# Shaping an antibody against ribonuclease 3

A surface that mixes lysines and serines with exposed backbone and nonpolar side chains poses a chemical problem: a binder must fit its shape while compensating every polar group that it strips of water. Here that surface belongs to the RNase III domain of ribonuclease 3 from Wigglesworthia glossinidia brevipalpis. All structures and binding outcomes are computed predictions, not measurements.

Target sequence: FNKLQKKMGYLFHNNIILKQALTHRSFSSKNNERLEFLGDSILNYIISDALYNNFTNIPEGKLSQMRSYLVRGNTLAEIAREFCLGDYLILGIGEVKTGGKNRDSILSNAMEAIIGGIFLDSN

Starting antibody Fv: VH: QITLKESGPTLVKPTQTLTLTCTVSGFSLTKHGVHWIRQPPGKALEWLGVIYYSDDKYYNAAFMSRLTITKDNSKNQVVLTMNNMDPVDTATYYCARLEGPPYAFDYWGQGTLVTVSS VL: DIQMTQSPSSLSASVGDRVTITCKASQDIDDDLAWYQQKPGKAPKLLIYDTSKRATGVPDRFSGSGYGTDFTFTISSLQPEDIATYFCQQGYDGPMTFGQGTKLEIK

Co-folded model of the target and the binder:
Amino acid sequence: FNKLQKKMGYLFHNNIILKQALTHRSFSSKNNERLEFLGDSILNYIISDALYNNFTNIPEGKLSQMRSYLVRGNTLAEIAREFCLGDYLILGIGEVKTGGKNRDSILSNAMEAIIGGIFLDSN
Amino acid sequence: QITLKESGPTLVKPTQTLTLTCTVSGFSLTKHGVHWIRQPPGKALEWLGVIYYSDDKYYNAAFMSRLTITKDNSKNQVVLTMNNMDPVDTATYYCARLEGPPYAFDYWGQGTLVTVSS
Amino acid sequence: DIQMTQSPSSLSASVGDRVTITCKASQDIDDDLAWYQQKPGKAPKLLIYDTSKRATGVPDRFSGSGYGTDFTFTISSLQPEDIATYFCQQGYDGPMTFGQGTKLEIK
Repeated sequence: FNKLQKKMGYLFHNNIILKQALTHRSFSSKNNERLEFLGDSILNYIISDALYNNFTNIPEGKLSQMRSYLVRGNTLAEIAREFCLGDYLILGIGEVKTGGKNRDSILSNAMEAIIGGIFLDSN
Repeated sequence: QITLKESGPTLVKPTQTLTLTCTVSGFSLTKHGVHWIRQPPGKALEWLGVIYYSDDKYYNAAFMSRLTITKDNSKNQVVLTMNNMDPVDTATYYCARLEGPPYAFDYWGQGTLVTVSS
Repeated sequence: DIQMTQSPSSLSASVGDRVTITCKASQDIDDDLAWYQQKPGKAPKLLIYDTSKRATGVPDRFSGSGYGTDFTFTISSLQPEDIATYFCQQGYDGPMTFGQGTKLEIK
């Protein structure tokens, strides 16, 4: 996990949280779904805050469109691929065989779970 | 303390069905999966399949036509069923679990030798 | 399936010797390789996972290295209790597959 943490620019104090953020439901009941739930809210807040502060003359409807684009699954999956996140995912054997390491939904969910994990670990 | 223990017949005739039970202790089958692995005498270990906590199953393609893995969460038992046994299926059968490292087995049962002979 | 080939198939060495066993994968498996020790009549014992990480309680004389297709397992100073069969296992893709083993004997 050290290479991934260096690429992201964050070192976990509790590596168990990072391991859980990388664990898909196909592998274990202790998986990333709850972290994804938390991370989704945190990501939307951070992006909303940035858009509000950087685009002061843009109406709410346009800000919402911009946020939706920035947090959508294929955008997160592209970022996940830049980190080579697929190499660190923990999947059940059936999911690996069906190409789960490169699946947009799995990659995007893991990105949100990492964000949720960083929030818990940094507090 | 995490333990796994295989039980079942030690002698099976060709064409018969083998049923082995893995009894687990120290963890819940609602949270962890169990794998089956066998070792023919003097040969490499062969991975047979897994049943995950969710009841999802995945079998080695070489065996999947005659292999079934089931479990009973309340009894802490995982059951291997293999149809149409042949002398080449003579092996020590293990059940195993992962805890620390993903994709490596750090908890093994003691194994049970199953001999298939006419 | 990914085939795992070990070399040598058997090995004799003296107490205190450095012992090296190799494992070759039929395709790139990154660092998803484990090493096991198995004594006669016993279940395998995990020694090394992720190529180079020792499992809990494993002495530091046991080590591993490699990446991709070529992997090495080393015992830095052989002890009498190290008599066993050693084998590798890939965890990269299902079905998980194992090397045929290397039988280690003391001279």

HC and LC denote the antibody's heavy and light chains, each numbered sequentially rather than by an antibody convention. Each trial mutates the template, meaning the best design so far.

## Trial 1: LC G94E

Q: LC Gly94, in CDR-L3, hydrogen-bonds through its backbone to target Lys97. Could you check whether G94E gives the target a stronger predicted partner than the template?

A: No, a far weaker one, so the template stays. The variant cannot be placed reliably on the target. A side chain here may crowd the interface or disturb a loop shape that requires glycine.

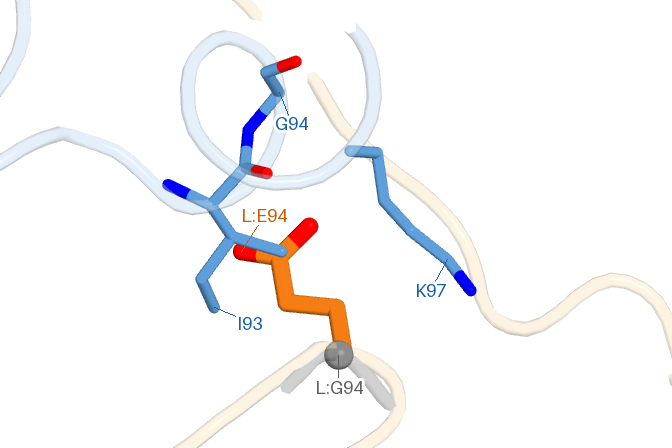
LC G94E overlaid on the template's pose near target Ile93, Gly94 and Lys97, with the old residue gray, the new one orange and the target's residues blue. The close-ups each come from a single predicted structure, whose polar contacts are dashed; the text counts only contacts that most of the models share.

## Trial 2: HC K31D

Q: HC Lys31, in CDR-H1, bonds through its backbone to target Ser29. Does K31D retain, exceed or fall short of the template's predicted binding?

A: It exceeds it and becomes the template. Asp31 hydrogen-bonds to target Ser28 and Ser29 and forms a salt bridge with Lys30, while the HC Glu99 backbone gains a bond to target Lys19. Replacing a positive charge with a negative one beside a lysine probably turns repulsion into attraction.

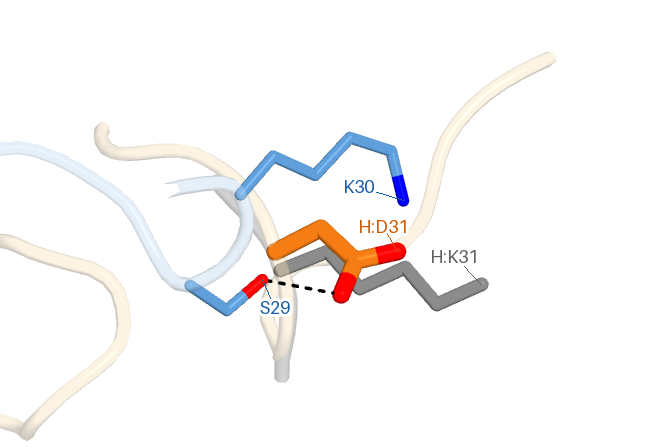
HC K31D beside target Ser29 and Lys30.

## Trial 3: HC Y53F

Q: HC Tyr53, in CDR-H2, hydrogen-bonds to the backbone of target Arg25 and rests against Phe27, Ser28 and Ser29. Would Y53F help or hurt the modelled interaction?

A: It hurts, and tyrosine stays. Phe53 lies against the same stretch but has no hydroxyl to bond with it, and HC Asp31 loses its salt bridge to target Lys30. A ring alone seems insufficient beside this exposed backbone.

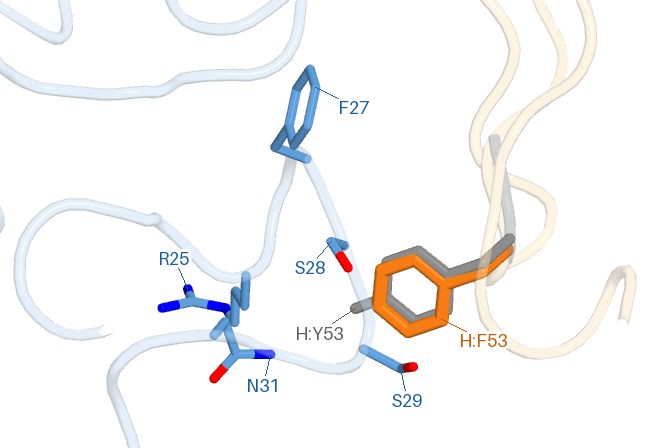
HC Y53F with target Arg25, Phe27, Ser28 and Ser29.

## Trial 4: HC Y53W/LC M96F

Q: HC Tyr53 bonds to the target's Arg25 backbone, while LC Met96, in CDR-L3, only grazes target Ile93. Does HC Y53W/LC M96F make this a better predicted binder?

A: Yes, and both mutations enter the template. Trp53 hydrogen-bonds to the backbone of target Arg25 and Ser28 and leans on Ser28 and Ser29, while Phe96 settles against target Ile93. Tryptophan offers a ring with a hydrogen-bond donor, and phenylalanine plausibly covers the isoleucine better, but their contributions cannot be separated.

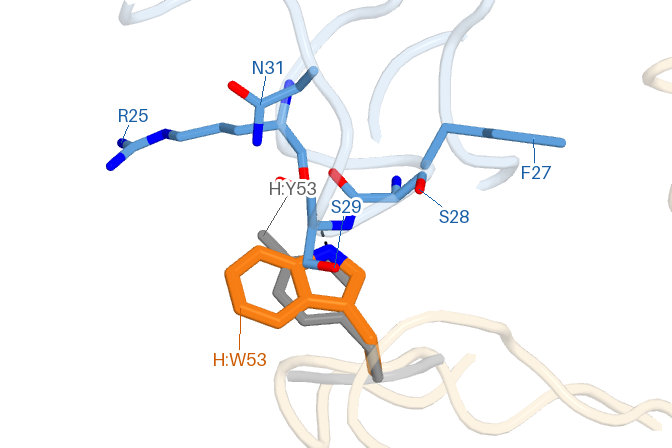
HC Y53W with target Arg25, Phe27, Ser28 and Ser29.

## Trial 5: HC Y58R

Q: HC Tyr58, in CDR-H2, lies across target Ile93, Gly94 and Lys97. Should I expect Y58R to leave binding intact, or change it?

A: Expect a large change for the worse, so the template stands. No dependable complex emerges. Arginine probably gives poorer nonpolar cover to target Ile93 while bringing positive charge close to Lys97.

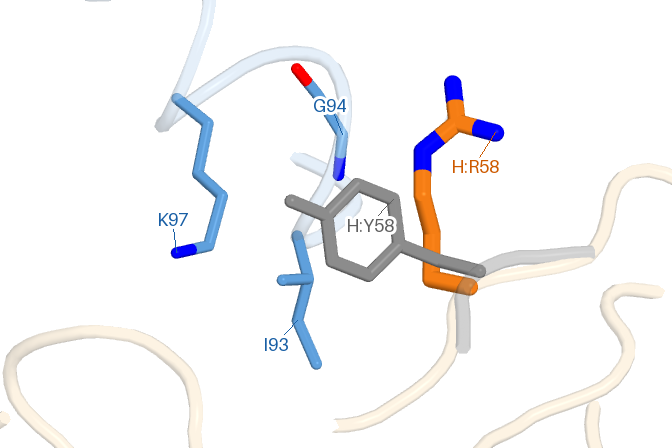
HC Y58R near target Ile93, Gly94 and Lys97.

## Trial 6: LC D93I

Q: LC Asp93, in CDR-L3, sits against target Lys97 and forms a salt bridge with it. Which way does predicted affinity move with D93I?

A: Downward, so aspartate stays. The new isoleucine scarcely reaches target Lys97, which also loses its contact with HC Tyr58 and its bond to LC Gly94. The salt bridge may hold the flexible lysine in place for those neighbours.

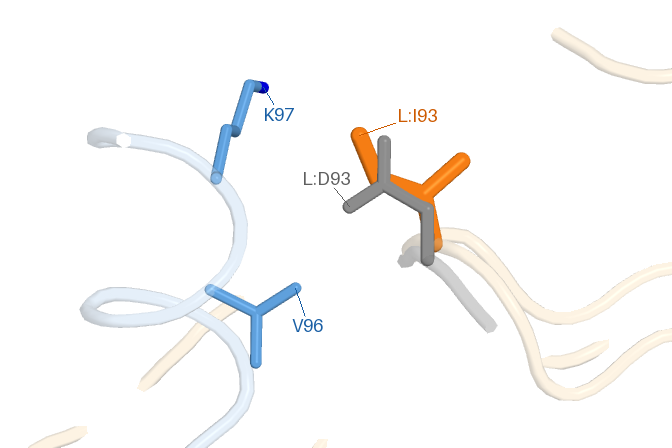
LC D93I beside target Val96 and Lys97.

## Trial 7: LC G94E

Q: The LC Gly94 backbone still bonds to target Lys97. On the current template, does G94E give the target a stronger predicted partner?

A: No, again a much weaker one, with no trustworthy placement, and glycine stays. The same result on different templates suggests a local problem of space or loop shape that a charge complementary to the lysine cannot offset.

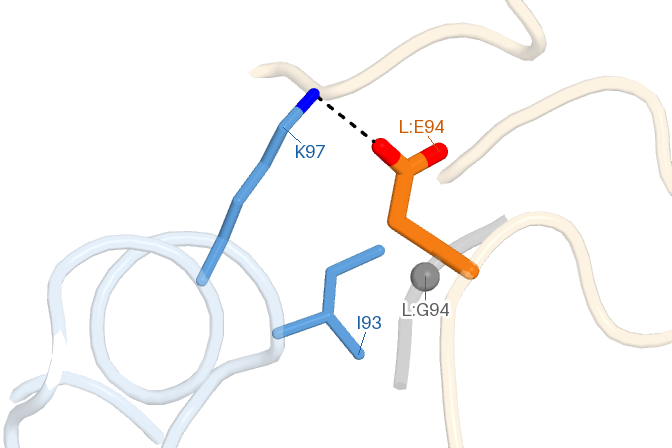
LC G94E near target Ile93 and Lys97.

## Trial 8: HC G100Y

Q: HC Gly100, in CDR-H3, uses its backbone to hydrogen-bond to target Lys19. Does G100Y retain, exceed or fall short of the template's computed binding?

A: It roughly retains it, and the template is unchanged. Tyr100 merely brushes target Lys19, while HC Leu98 comes into contact with target Phe27. That gain may balance the lost bond.

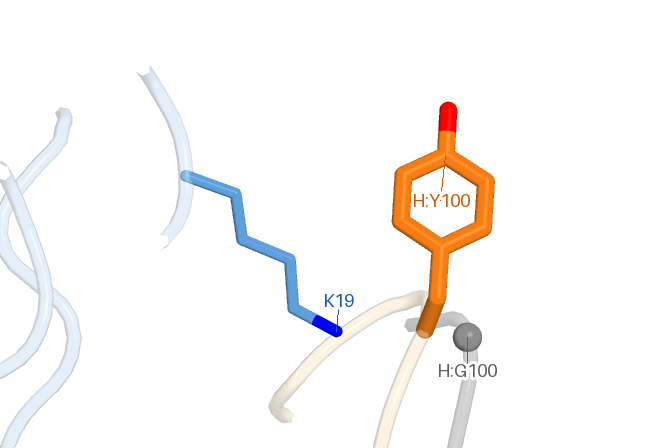
HC G100Y beside target Lys19.

## Trial 9: LC G94R

Q: Would G94R, replacing the LC glycine whose backbone bonds to target Lys97, help or hurt the predicted interaction?

A: It hurts greatly and is discarded, having no convincing bound arrangement. Arginine might repel the lysine, but glutamate also fares badly here, so bulk or backbone geometry is the likelier shared cause.

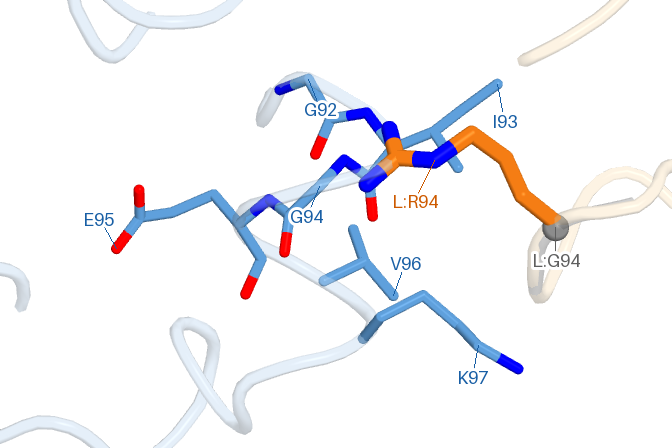
LC G94R overlaid on the template's pose beside target residues Gly92 through Lys97.

## Trial 10: HC W53R/Y103Q

Q: HC Trp53 bonds to the backbone of target Arg25 and Ser28, and HC Tyr103, in CDR-H3, to that of target Leu91. Does W53R/Y103Q make a better predicted binder?

A: No, a far worse one, and both aromatics stay. The variant's position on the target is uncertain. Flexible side chains may present hydrogen-bonding groups less precisely than rigid rings, though either mutation could be responsible.

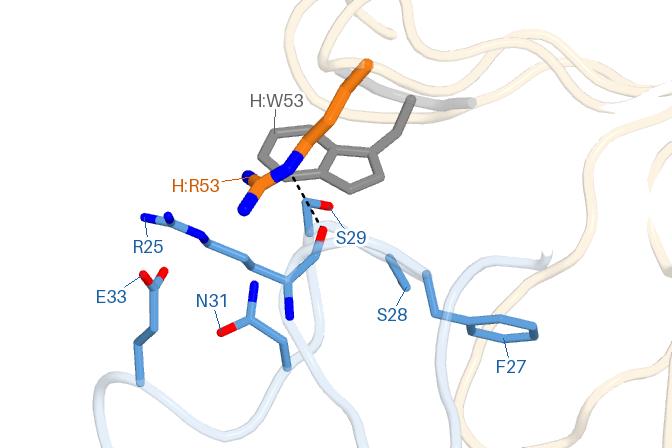
HC W53R with target Arg25, Phe27, Ser28, Ser29, Asn31 and Glu33.

## Trial 11: HC H32E

Q: HC His32, in CDR-H1, has no consistent contact with the target. Should I expect H32E to leave binding intact, or change it?

A: Expect a change for the better, and the template takes it up. Glu32 hydrogen-bonds to target Ser28, and HC Asp31 now rests against target Lys30. A carboxylate is a good hydrogen-bond acceptor, and its charge probably suits the nearby lysine.

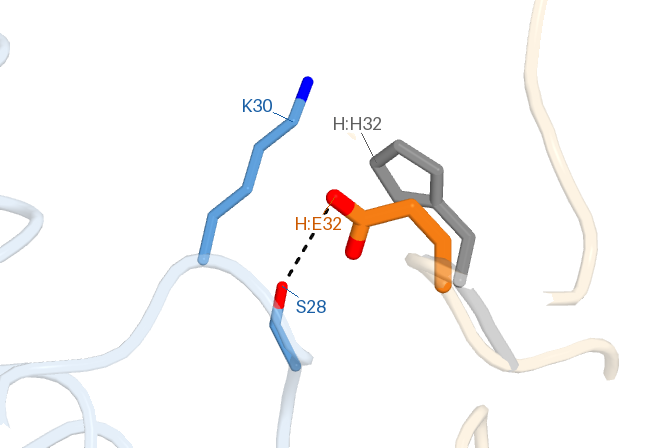
HC H32E beside target Ser28 and Lys30.

## Trial 12: HC Y52H/LC D93Q

Q: HC Tyr52, in CDR-H2, touches target Phe27 and Gly92 and bonds to the Ile93 backbone, while LC Asp93 pairs with target Lys97. Which way does computed affinity move with HC Y52H/LC D93Q?

A: Sharply downward, so neither is kept. No reliable structure shows the new contacts. The shorter histidine may miss the backbone, and neutral glutamine cannot form a salt bridge, but this trial isolates neither effect.

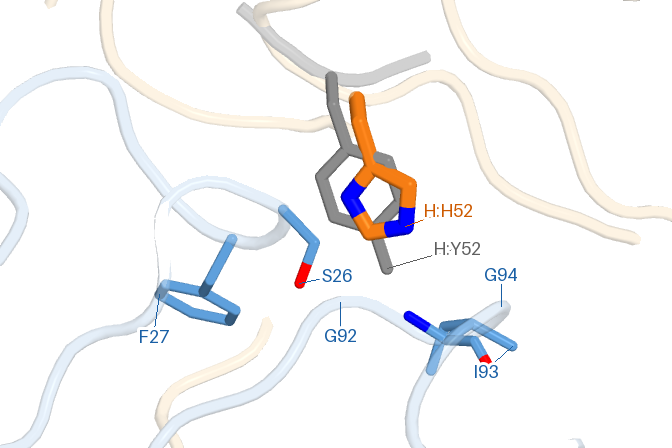
HC Y52H near target Phe27, Gly92 and Ile93.

## Trial 13: HC L98P

Q: HC Leu98, in CDR-H3, makes no lasting contact with the target. Could you check whether L98P gives the target a stronger predicted partner?

A: Yes, a stronger one, which becomes the template. Pro98 only skims target Phe27, so the contacts do not explain the gain. Proline may stiffen the loop in a useful shape.

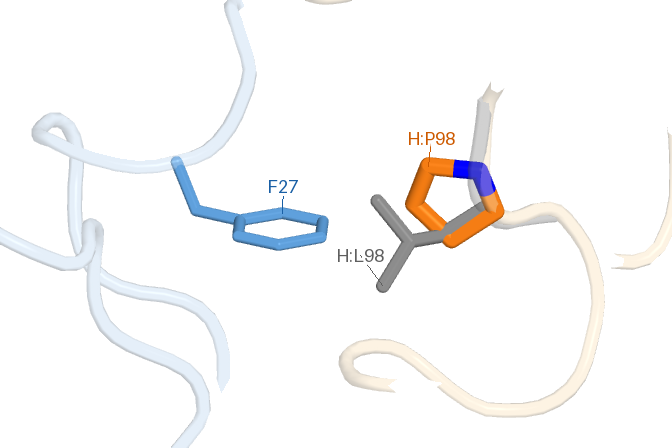
HC L98P near target Phe27.

## Trial 14: HC D31K

Q: HC Asp31 hydrogen-bonds to target Ser28 and Ser29 and lies against Lys30. Does D31K retain, exceed or fall short of the template's modelled binding?

A: It falls far short, and aspartate stays. Lys31 keeps backbone bonds to the serines but loses the side-chain bond to target Ser29 and the contact with Lys30. New contacts from HC Tyr103 to target Phe27 and Ile93 do not compensate. As in trial 2, charge seems to matter here.

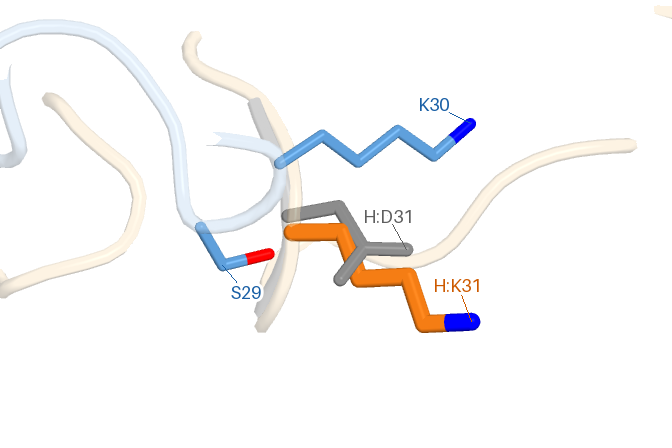
HC D31K beside target Ser29 and Lys30.

## Trial 15: HC Y58I

Q: HC Tyr58 now covers target Ile93 and Gly94. Would Y58I help or hurt the predicted interaction?

A: Neither, really, and the template keeps tyrosine. Ile58 touches the same residues, and HC Val50 gains contact with target Ile93. Together with Y58R, this suggests that nonpolar surface matters more here than an aromatic ring.

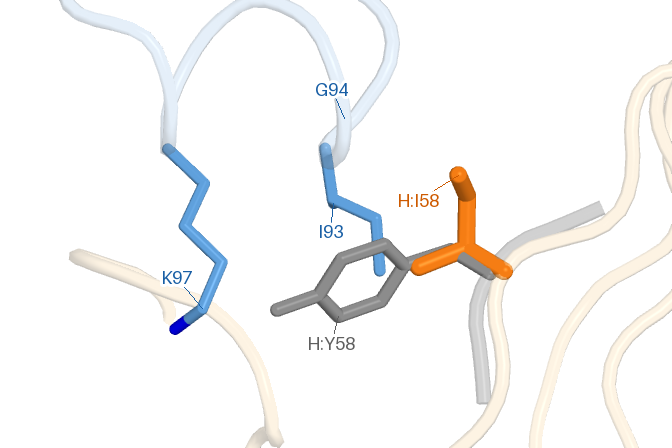
HC Y58I near target Ile93, Gly94 and Lys97.

## Trial 16: HC T30N/E32Y

Q: In CDR-H1, HC Thr30 lightly touches target Ser29, and HC Glu32 hydrogen-bonds to target Ser28. Does T30N/E32Y make a better predicted binder?

A: No, a worse one, and the template stands. The Asn30 backbone bonds to target Ser29, Tyr32 leans on target Lys30, and HC Asp31 regains its salt bridge to that lysine. Losing the glutamate's charge and bond may outweigh these gains, although T30N could also contribute.

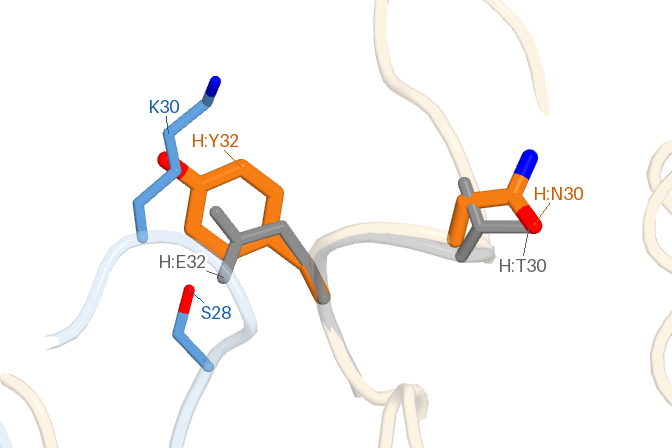
HC T30N/E32Y beside target Ser28 and Lys30.

## What this target wants from a binder

The best design comes from trial 13. It carries HC K31D/H32E/Y53W/L98P and LC M96F, and is predicted to bind far better than the start, with a confidently modelled interface.

Final sequence: VH: QITLKESGPTLVKPTQTLTLTCTVSGFSLTDEGVHWIRQPPGKALEWLGVIYWSDDKYYNAAFMSRLTITKDNSKNQVVLTMNNMDPVDTATYYCARPEGPPYAFDYWGQGTLVTVSS VL: DIQMTQSPSSLSASVGDRVTITCKASQDIDDDLAWYQQKPGKAPKLLIYDTSKRATGVPDRFSGSGYGTDFTFTISSLQPEDIATYFCQQGYDGPFTFGQGTKLEIK

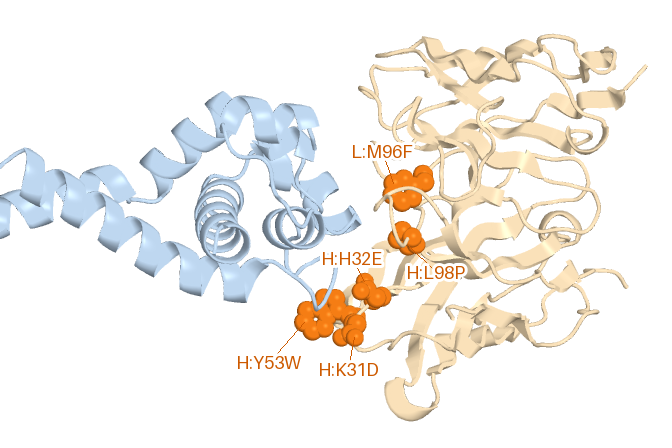
The whole final complex, with the target pale blue, the antibody pale orange and side chains that differ from the start as orange spheres.

The predictions favor acidic side chains at HC 31 and 32, facing the target's Ser28 to Lys30 stretch, and aspartate at LC 93, facing target Lys97. Along exposed target backbone, they favor aromatics that can hydrogen-bond, most clearly at HC 53. HC Tyr52 and Tyr103 play similar roles, though neither is mutated alone.

Around target Ile93, the favored design supplies nonpolar surface from HC framework Trp47, LC Phe96 and HC 58, where tyrosine or isoleucine serves. In CDR-H3, proline is preferred to leucine at HC 98, and HC Pro102 rests on target Phe27 and Ile90. The backbone of HC Glu99 and Gly100 holds target Lys19, although HC 100 tolerates tyrosine.

The predictions argue against positive charge at HC 31 or 58, against a ring without a hydrogen-bond donor at HC 53, and against removing the acid at LC 93. LC 94 is best left as glycine, since long side chains of either charge are strongly disfavored.